Antibody variants against the sulfur relay protein TusD

The target is TusD, a DsrE-family component of the Succinivibrio TusBCD sulfur relay complex: MKVLVIIKSPPASQVVHEIATNTIGQLCSNSDVEISGIFFTDSSVSLSSKGICQISSLCNLQENYLKISKNMSIPLFVCGRAFMEQGLAKENICDGFVLSGNMELSMLICSTDKILEF

The starting antibody Fv, numbered sequentially along each chain, is: VH: QITLKESGPTLVKPTQTLTLTCTVSGFSLTRYIVHWIRQPPGKALEWLGVISIIGLTDYNAAFMSRLTITKDNSKNQVVLTMNNMDPVDTATYYCARVLEEWEYFDYWGQGTLVTVSS VL: DIQMTQSPSSLSASVGDRVTITCKASQDISFEWAWYQQKPGKAPKLLIYDAKSRDTGVPDRFSGSGYGTDFTFTISSLQPEDIATYFCQQTLAVAATFGQGTKLEIK

Structure prediction before any mutation:
Amino acid sequence: MKVLVIIKSPPASQVVHEIATNTIGQLCSNSDVEISGIFFTDSSVSLSSKGICQISSLCNLQENYLKISKNMSIPLFVCGRAFMEQGLAKENICDGFVLSGNMELSMLICSTDKILEF
Amino acid sequence: QITLKESGPTLVKPTQTLTLTCTVSGFSLTRYIVHWIRQPPGKALEWLGVISIIGLTDYNAAFMSRLTITKDNSKNQVVLTMNNMDPVDTATYYCARVLEEWEYFDYWGQGTLVTVSS
Amino acid sequence: DIQMTQSPSSLSASVGDRVTITCKASQDISFEWAWYQQKPGKAPKLLIYDAKSRDTGVPDRFSGSGYGTDFTFTISSLQPEDIATYFCQQTLAVAATFGQGTKLEIK
């Protein structure tokens, strides 16, 4: 079963991100499940910024997503339109996140069995 | 400095297989999506297909039984293969890049005219 | 498939004229459309995207408007270098579709 994870909630929503990362962890422990990607959009996109690490708890959250991505070979996509709308230039993106858009998202949605939104 | 260049045969006989290579420079295929688009002489542009950042493909329904798009990120190449060519397939073939955070084509190759004739 | 019907197919105007080209989509595509310029023997060049945004370096005499199914492209004051074919595109679907083009000539 292929799962796409979409993250919408702002970085400061600690409970939501705790639920999201725990759910991703549980899915990764299930050999019948493959996570095709984690797609950051709406208010969540600032989590992909280098500047997020000025706040320790948010830096830890960013590092958690990066660790999941590296250990499980799950791509981290970021909506470029939302990223720029928050006043961030593409140079501000932290390594390990990929600026993307509706085409990649549409093709991911079409190739997955389940979508989880946070 | 961003370029795309189509290369391959300019004359193909009916029923033969066409293989075109798009070689890109100034950007990475791990960050940008590339499409194949053709233009029959004096006619509208026709979208052929796309290969996504992670290698997912989608094809125009009218051609999907005859099309294959592949890429090699390390060689900066996107390859179009089209089987069973017919004289109506005579066109200029383009590869084009999607604008990073939008769904529009910001850079195009110069195009290559492929003539299908006995 | 989303069909894009463009009009007129050709247009002749004088330098300084206001030129308007229209495009109709076969279904509601919101703001998901673009306009391109194509000079003879050249690849298309993006002019207008996301309804009204001009690409970098595109003169402000080029503009677009519309929402839903009806879209217009306008050149406010035609210049000699604007001789080209212009066409619209929808991008709501991954499978892009294009108008047939409008050949613009200067009297």
């Amino acid at each position: 079963m292929k799962v796409l994870v979409i993250i919408k909630s702002p970085p400061a929503s600690q409970v939501v991100h705790e639920i999201a990362t725990n759910t991703i962890g549980q899915l990764c422990s299930n050999s019948d499940v493959e996570i095709s990607g984690i797609f950051f959009t709406d208010s969540s996109v600032s989590l992909s910024s280098k500047g997020i690490c000025q706040i320790s708890s948010l830096c830890n959250l960013q590092e958690n997503y990066l660790k999941i991505s590296k250990n499980m070979s799950i791509p981290l996509f970021v909506c470029g339109r939302a990223f720029m709308e928050q006043g961030l230039a593409k140079e501000n993106i932290c390594d390990g996140f990929v600026l993307s858009g509706n085409m990649e998202l549409s093709m991911l949605i079409c190739s997955t069995d389940k979508i989880l939104e946070f | 400095q961003i370029t795309l260049k189509e290369s391959g045969p300019t004359l193909v006989k009916p029923t033969q297989t066409l293989t075109l290579t798009c070689t890109v420079s100034g950007f990475s295929l791990t960050r940008y999506i590339v499409h194949w688009i053709r233009q029959p002489p004096g006619k509208a542009l026709e979208w052929l297909g796309v290969i996504s950042i992670i290698g997912l493909t989608d094809y125009n329904a009218a051609f999907m039984s005859r099309l294959t798009i592949t890429k090699d990120n390390s060689k900066n190449q996107v390859v179009l293969t089209m089987n069973n060519m017919d004289p109506v397939d005579t066109a200029t073939y383009y590869c084009a890049r999607v604008l990073e955070e939008w769904e529009y084509f910001d850079y195009w190759g110069q195009g290559t005219l492929v003539t299908v004739s006995s | 498939d989303i069909q894009m019907t463009q009009s007129p197919s050709s247009l002749s105007a004088s330098v300084g004229d206001r030129v308007t080209i229209t495009c109709k989509a076969s279904q509601d595509i919101s703001f998901e459309w673009a306009w391109y310029q194509q000079k003879p023997g050249k690849a298309p060049k993006l002019l207008i995207y996301d309804a009204k945004s001009r690409d970098t370096g595109v003169p402000d005499r080029f503009s677009g408007s519309g929402y839903g199914t009806d879209f217009t492209f306008t050149i406010s004051s035609l210049q000699p270098e604007d001789i080209a074919t212009y066409f619209c595109q929808q991008t709501l679907a991954v499978a892009a579709t294009f108008g047939q083009g409008t050949k613009l000539e200067i009297k």

All structures and binding changes described here are computed predictions, not laboratory measurements.

1. Q: In the starting template, heavy Ser52 hydrogen-bonds to target Glu104 and touches Met107, while heavy Glu100 rests against target Leu99. What do heavy Ser52→Tyr and Glu100→Met do together?
A: They are predicted to impair binding severely. No reliable bound structure emerges. Tyrosine may be too bulky for serine's place, but neither replacement is tested alone.

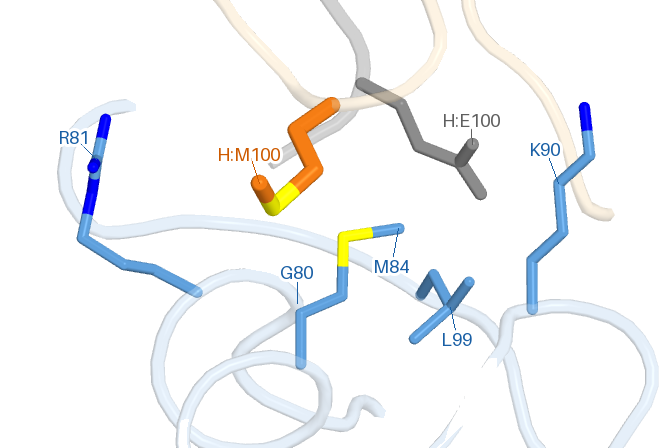
Heavy Glu100→Met near target Met84, Lys90 and Leu99, with the old side chain gray, the new one orange and target residues blue. Only one of the repeated predictions is pictured each time, with dashes for its possible hydrogen bonds; some don't hold up in repeat predictions, and the text doesn't count them.

2. Q: Heavy Thr57 grazes target Met107, and heavy Val98 sits against target Met103. What follows from heavy Thr57→Glu with Val98→Ile?
A: Predicted binding is essentially unchanged, and the template stays. Both new residues keep the old contacts, probably because one is peripheral and the other remains branched and hydrophobic.

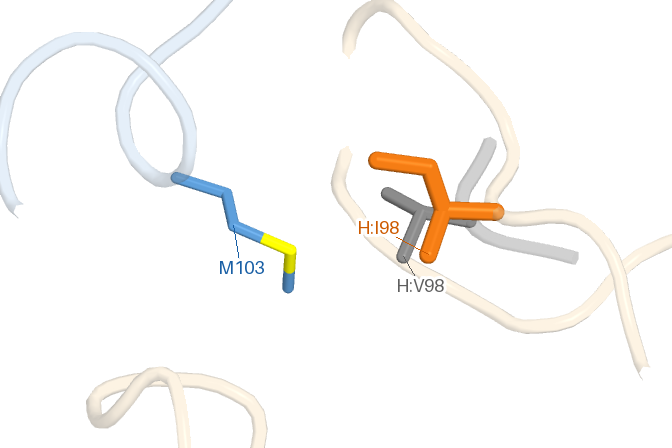
Heavy Val98→Ile beside target Met103.

3. Q: Heavy Ile53 lies against target Phe77 and Glu104, and its backbone hydrogen-bonds to that glutamate. How does heavy Ile53→Ser fare?
A: This variant is expected to be a weaker binder. Its placement is uncertain, but small, polar serine presumably cannot cover the phenylalanine ring as isoleucine does.

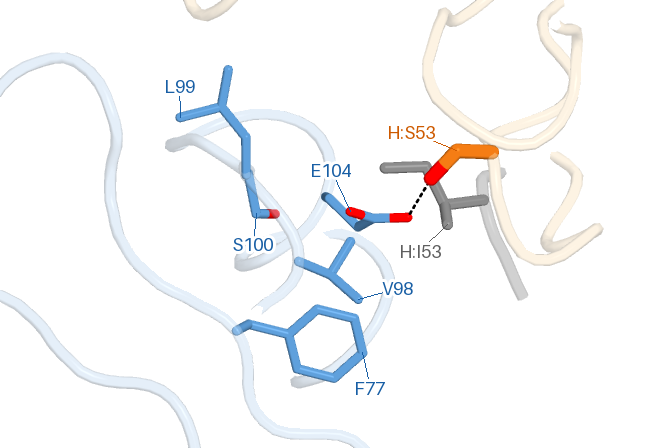
Heavy Ile53→Ser near target Phe77, Val98 and Glu104.

4. Q: Heavy Thr57 brushes target Met107, and heavy Glu103 leans on target Met103. What happens with heavy Thr57→Met and Glu103→His?
A: The result is a large predicted loss, with no dependable complex to inspect. Heavy position 57 accepts a change in variant 2, so suspicion falls on the histidine, though the pairing leaves this unproven.

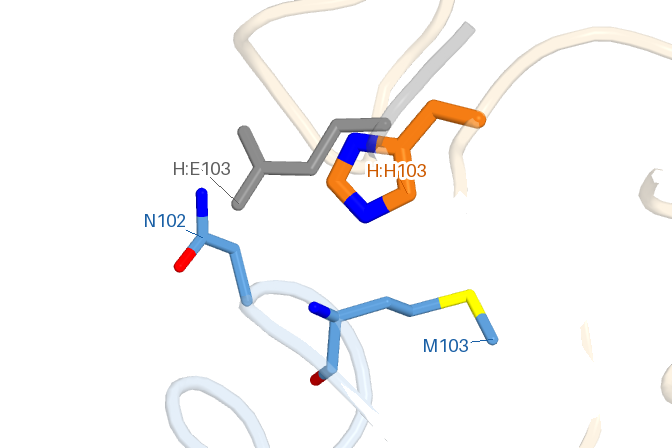
Heavy Glu103→His beside target Asn102 and Met103.

5. Q: Heavy Arg31 just reaches target Leu99, while heavy Glu101 meets target Gly80 and Met84. What is the effect of heavy Arg31→Leu with Glu101→Asp?
A: The pair is predicted to diminish binding. The new contacts cannot be assigned. Aspartate's shorter reach or the removal of arginine's polar tip could be responsible.

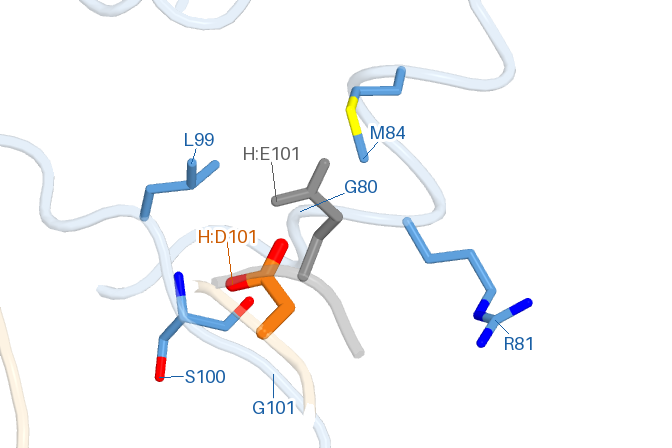
Heavy Glu101→Asp near target Gly80, Arg81 and Met84.

6. Q: Heavy Ser52 hydrogen-bonds to target Glu104 and lies against Met107. What does heavy Ser52→Pro do alone?
A: A much weaker binder is expected, and its position on the target is unresolved. Proline lacks the hydroxyl and constrains the backbone. Together with variant 1, this suggests that the site needs a small hydrogen-bond donor.

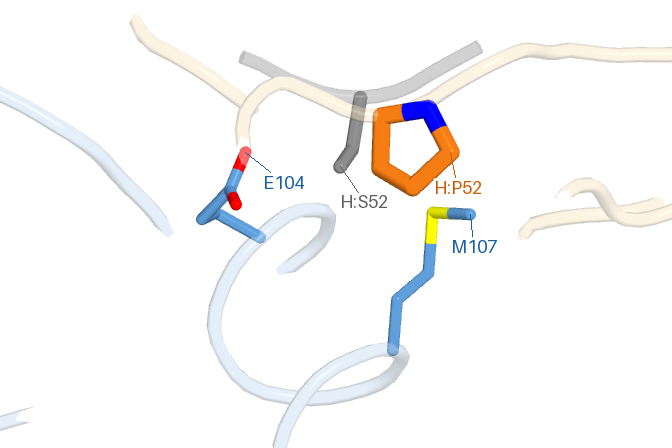
Heavy Ser52→Pro, overlaid on the template's pose, beside target Glu104 and Met107.

7. Q: Heavy Glu100 rests against target Leu99. What does heavy Glu100→Pro do alone?
A: It is predicted to improve binding, and this variant becomes the template. Proline keeps the contact with target Leu99. Its nonpolar ring plausibly suits leucine better than a charged group does, and it may also steady the CDR-H3 loop.

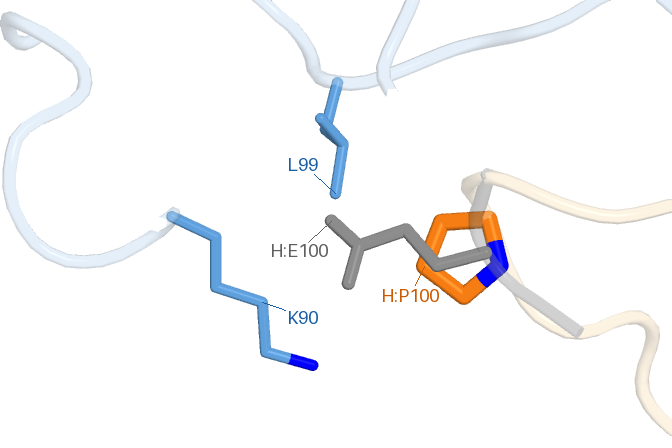
Heavy Glu100→Pro near target Lys90 and Leu99.

8. Q: Heavy Ile33 touches target Met103, and heavy Glu101 lies against target Gly80 and Met84. How do heavy Ile33→Tyr and Glu101→His fare?
A: They are predicted to diminish binding sharply, and no trustworthy arrangement emerges. The rings may crowd the interface, or the missing negative charge may matter. The two replacements cannot be judged separately.

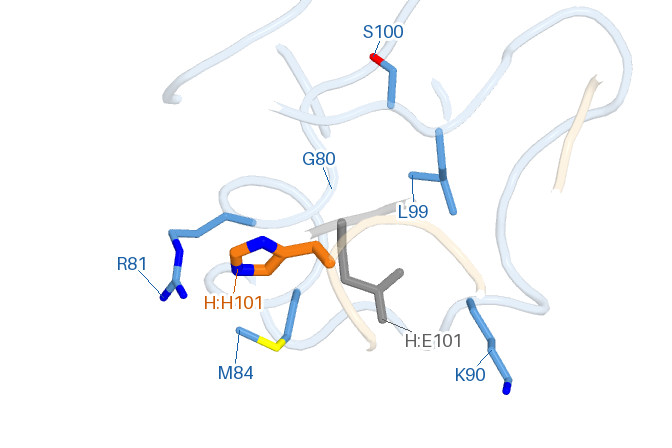
Heavy Glu101→His near target Gly80, Arg81, Met84 and Lys90.

9. Q: In the template, heavy Ile54 contacts target Pro75 and Phe77, and light Glu32 forms a salt bridge with target Arg81. What comes of heavy Ile54→Val with light Glu32→Leu?
A: A large predicted gain makes this the template. Heavy Val54 still touches target Phe77, and its backbone now hydrogen-bonds to Glu104. Light Leu32 only skims target Arg81. Elsewhere, heavy Glu101 gains a backbone-to-backbone hydrogen bond with target Arg81 and a salt bridge with Lys90, while heavy Glu103 reaches target Gly101. The loops seem to settle into a fit that outweighs the lost salt bridge, although neither replacement can be credited alone.

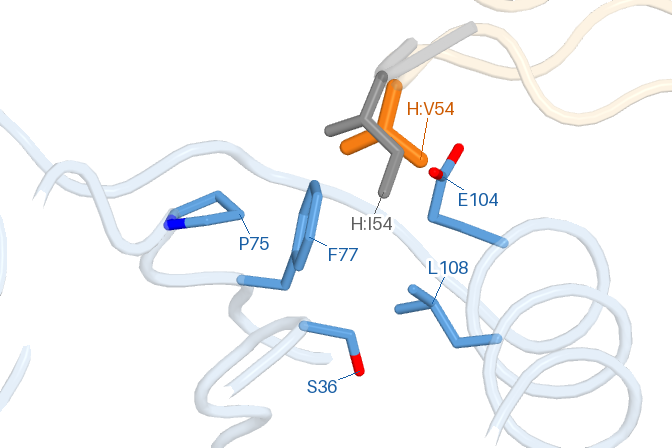
Heavy Ile54→Val near target Pro75, Phe77, Glu104 and Leu108.

10. Q: Heavy Ile53 still contacts target Phe77 and Glu104, with a backbone hydrogen bond to the latter. What does heavy Ile53→Arg bring?
A: It is predicted to impair binding greatly. Arginine forms a salt bridge with target Glu104, touches Val98 and bonds to the Leu99 backbone, and heavy Pro100 gains a backbone bond with target Gly101. However, heavy Ser52 and Val54 lose their hydrogen bonds to target Glu104, and the valine leaves target Phe77. The new charge pair apparently cannot make up for disturbing CDR-H2.

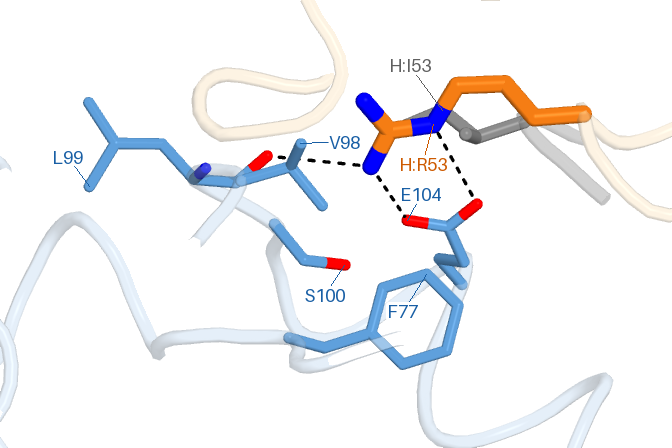
Heavy Ile53→Arg near target Phe77, Val98, Leu99 and Glu104.

11. Q: Heavy Val50 sits against target Met107, and heavy Pro100 against target Leu99. What happens with heavy Val50→Lys and Pro100→Ser?
A: This variant is expected to be a far weaker binder. Its contacts are uncertain, but burying a charge beside methionine and loosening the loop are both plausible costs.

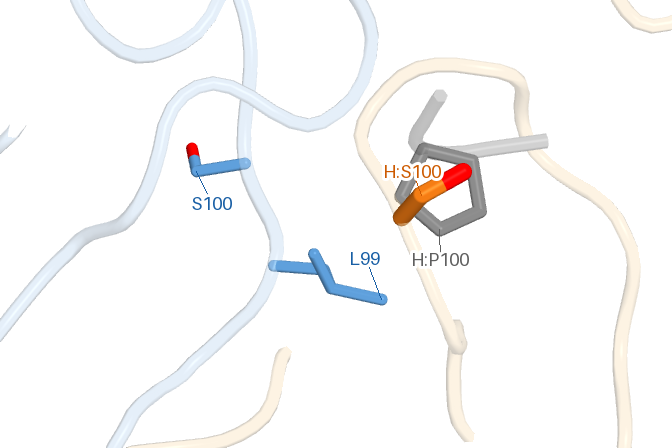
Heavy Pro100→Ser beside target Leu99 and Ser100.

12. Q: Heavy Ile33 now lies against target Met103 and Glu104. How does heavy Ile33→Asn fare?
A: The predicted loss is large. Asparagine hydrogen-bonds to target Glu104, and the heavy Trp102 backbone gains a bond to target Arg81. Yet isoleucine's packing disappears, as do the backbone bonds from heavy Ile53 and Val54 to target Glu104. A polar side chain here may compete with CDR-H2 for that glutamate.

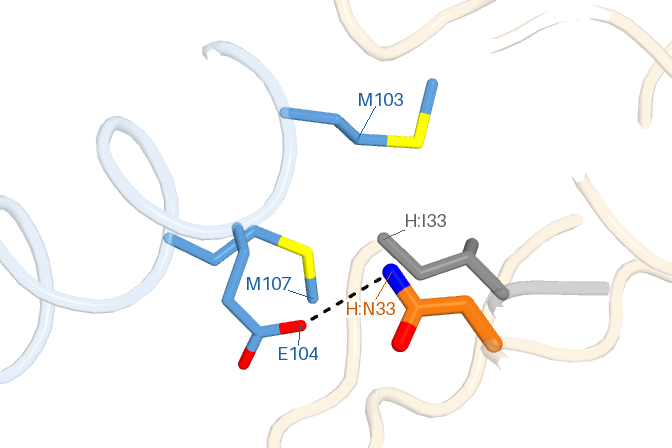
Heavy Ile33→Asn near target Met103, Glu104 and Met107.

13. Q: Heavy Tyr104 makes only glancing contact with target Arg81. What follows from heavy Tyr104→Val?
A: The replacement is predicted to boost binding and joins the template. Valine has no consistent target contact, and heavy Glu101 loses its backbone bond with target Arg81, so the contacts do not explain the gain.

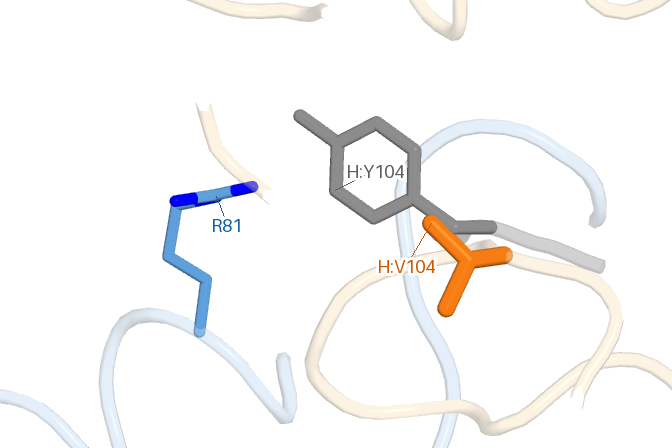
Heavy Tyr104→Val near target Arg81.

14. Q: Heavy Ile33 touches target Glu104, while heavy Ile53 contacts target Phe77 and Glu104 and bonds to the latter through its backbone. What do heavy Ile33→Arg and Ile53→Asn do together?
A: They are predicted to impair binding severely. Arginine forms a salt bridge with target Glu104, but asparagine only brushes target Val98, Leu99 and Glu104. Heavy Val54 loses its backbone bond to the glutamate, and heavy His35 and Val98 part from target Met103. Again, a salt bridge seems a poor exchange for close packing.

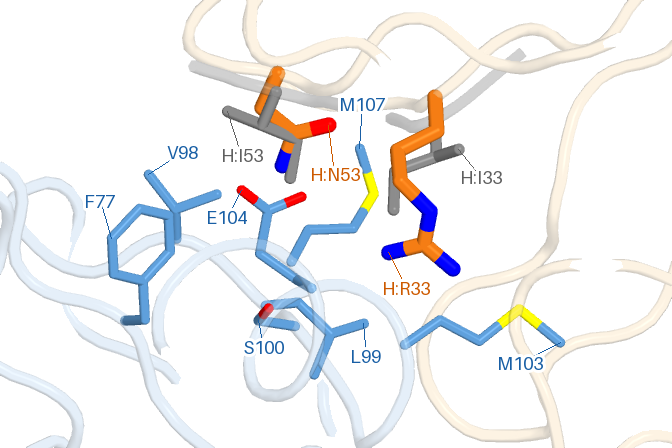
Heavy Ile33→Arg and Ile53→Asn near target Phe77, Val98, Met103 and Glu104.

The best design overall is variant 13, which is expected to be a much stronger binder than the start. It carries heavy Ile54→Val, Glu100→Pro and Tyr104→Val, plus light Glu32→Leu.

Its sequence is: VH: QITLKESGPTLVKPTQTLTLTCTVSGFSLTRYIVHWIRQPPGKALEWLGVISIVGLTDYNAAFMSRLTITKDNSKNQVVLTMNNMDPVDTATYYCARVLPEWEVFDYWGQGTLVTVSS VL: DIQMTQSPSSLSASVGDRVTITCKASQDISFLWAWYQQKPGKAPKLLIYDAKSRDTGVPDRFSGSGYGTDFTFTISSLQPEDIATYFCQQTLAVAATFGQGTKLEIK

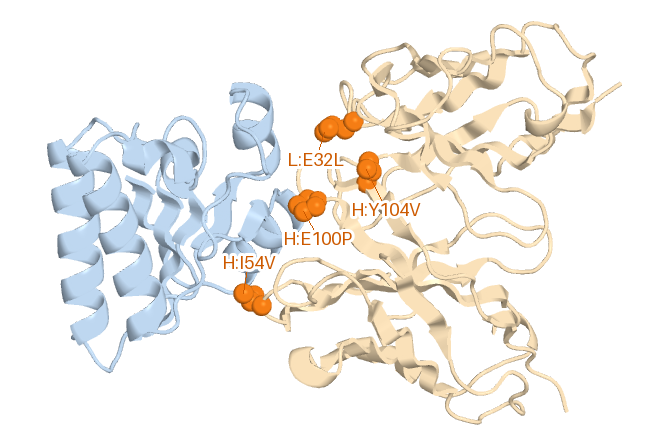
The final complex, with the target pale blue, the binder pale orange and side chains that differ from the start as orange spheres.

The predictions favor a largely hydrophobic surface over the target helix running from Met103 to Ser111. Heavy His35, heavy Val98 and light Val94 meet target Met103, while heavy Val50 and Leu56 cover target Met107. Nearby, branched nonpolar residues at heavy 53 and 54 cover target Phe77. Target Glu104 is best held by the small hydroxyl side chain of heavy Ser52 and the backbone of heavy 53 and 54, with heavy Ile33 alongside.

In CDR-H3, they favor proline at heavy 100 against target Leu99 and valine over tyrosine at heavy 104. The best model also pairs heavy Glu101 with target Lys90, lays heavy Trp102 against target Arg81 and Met84, and bonds heavy Glu103 to the backbone of target Asn102 and Met103. Outside that loop, light Asp50 pairs with target Arg81, and heavy Arg31 bonds to the backbone of target Asp95 and Phe97.

The predictions disfavor proline at heavy 52 and polar or charged side chains at heavy 33 and 53, even those that add a bond to target Glu104. Tyrosine at heavy 33 or 52, lysine at heavy 50 and replacements of heavy Glu101 or Glu103 also look risky, though that evidence comes only from paired changes.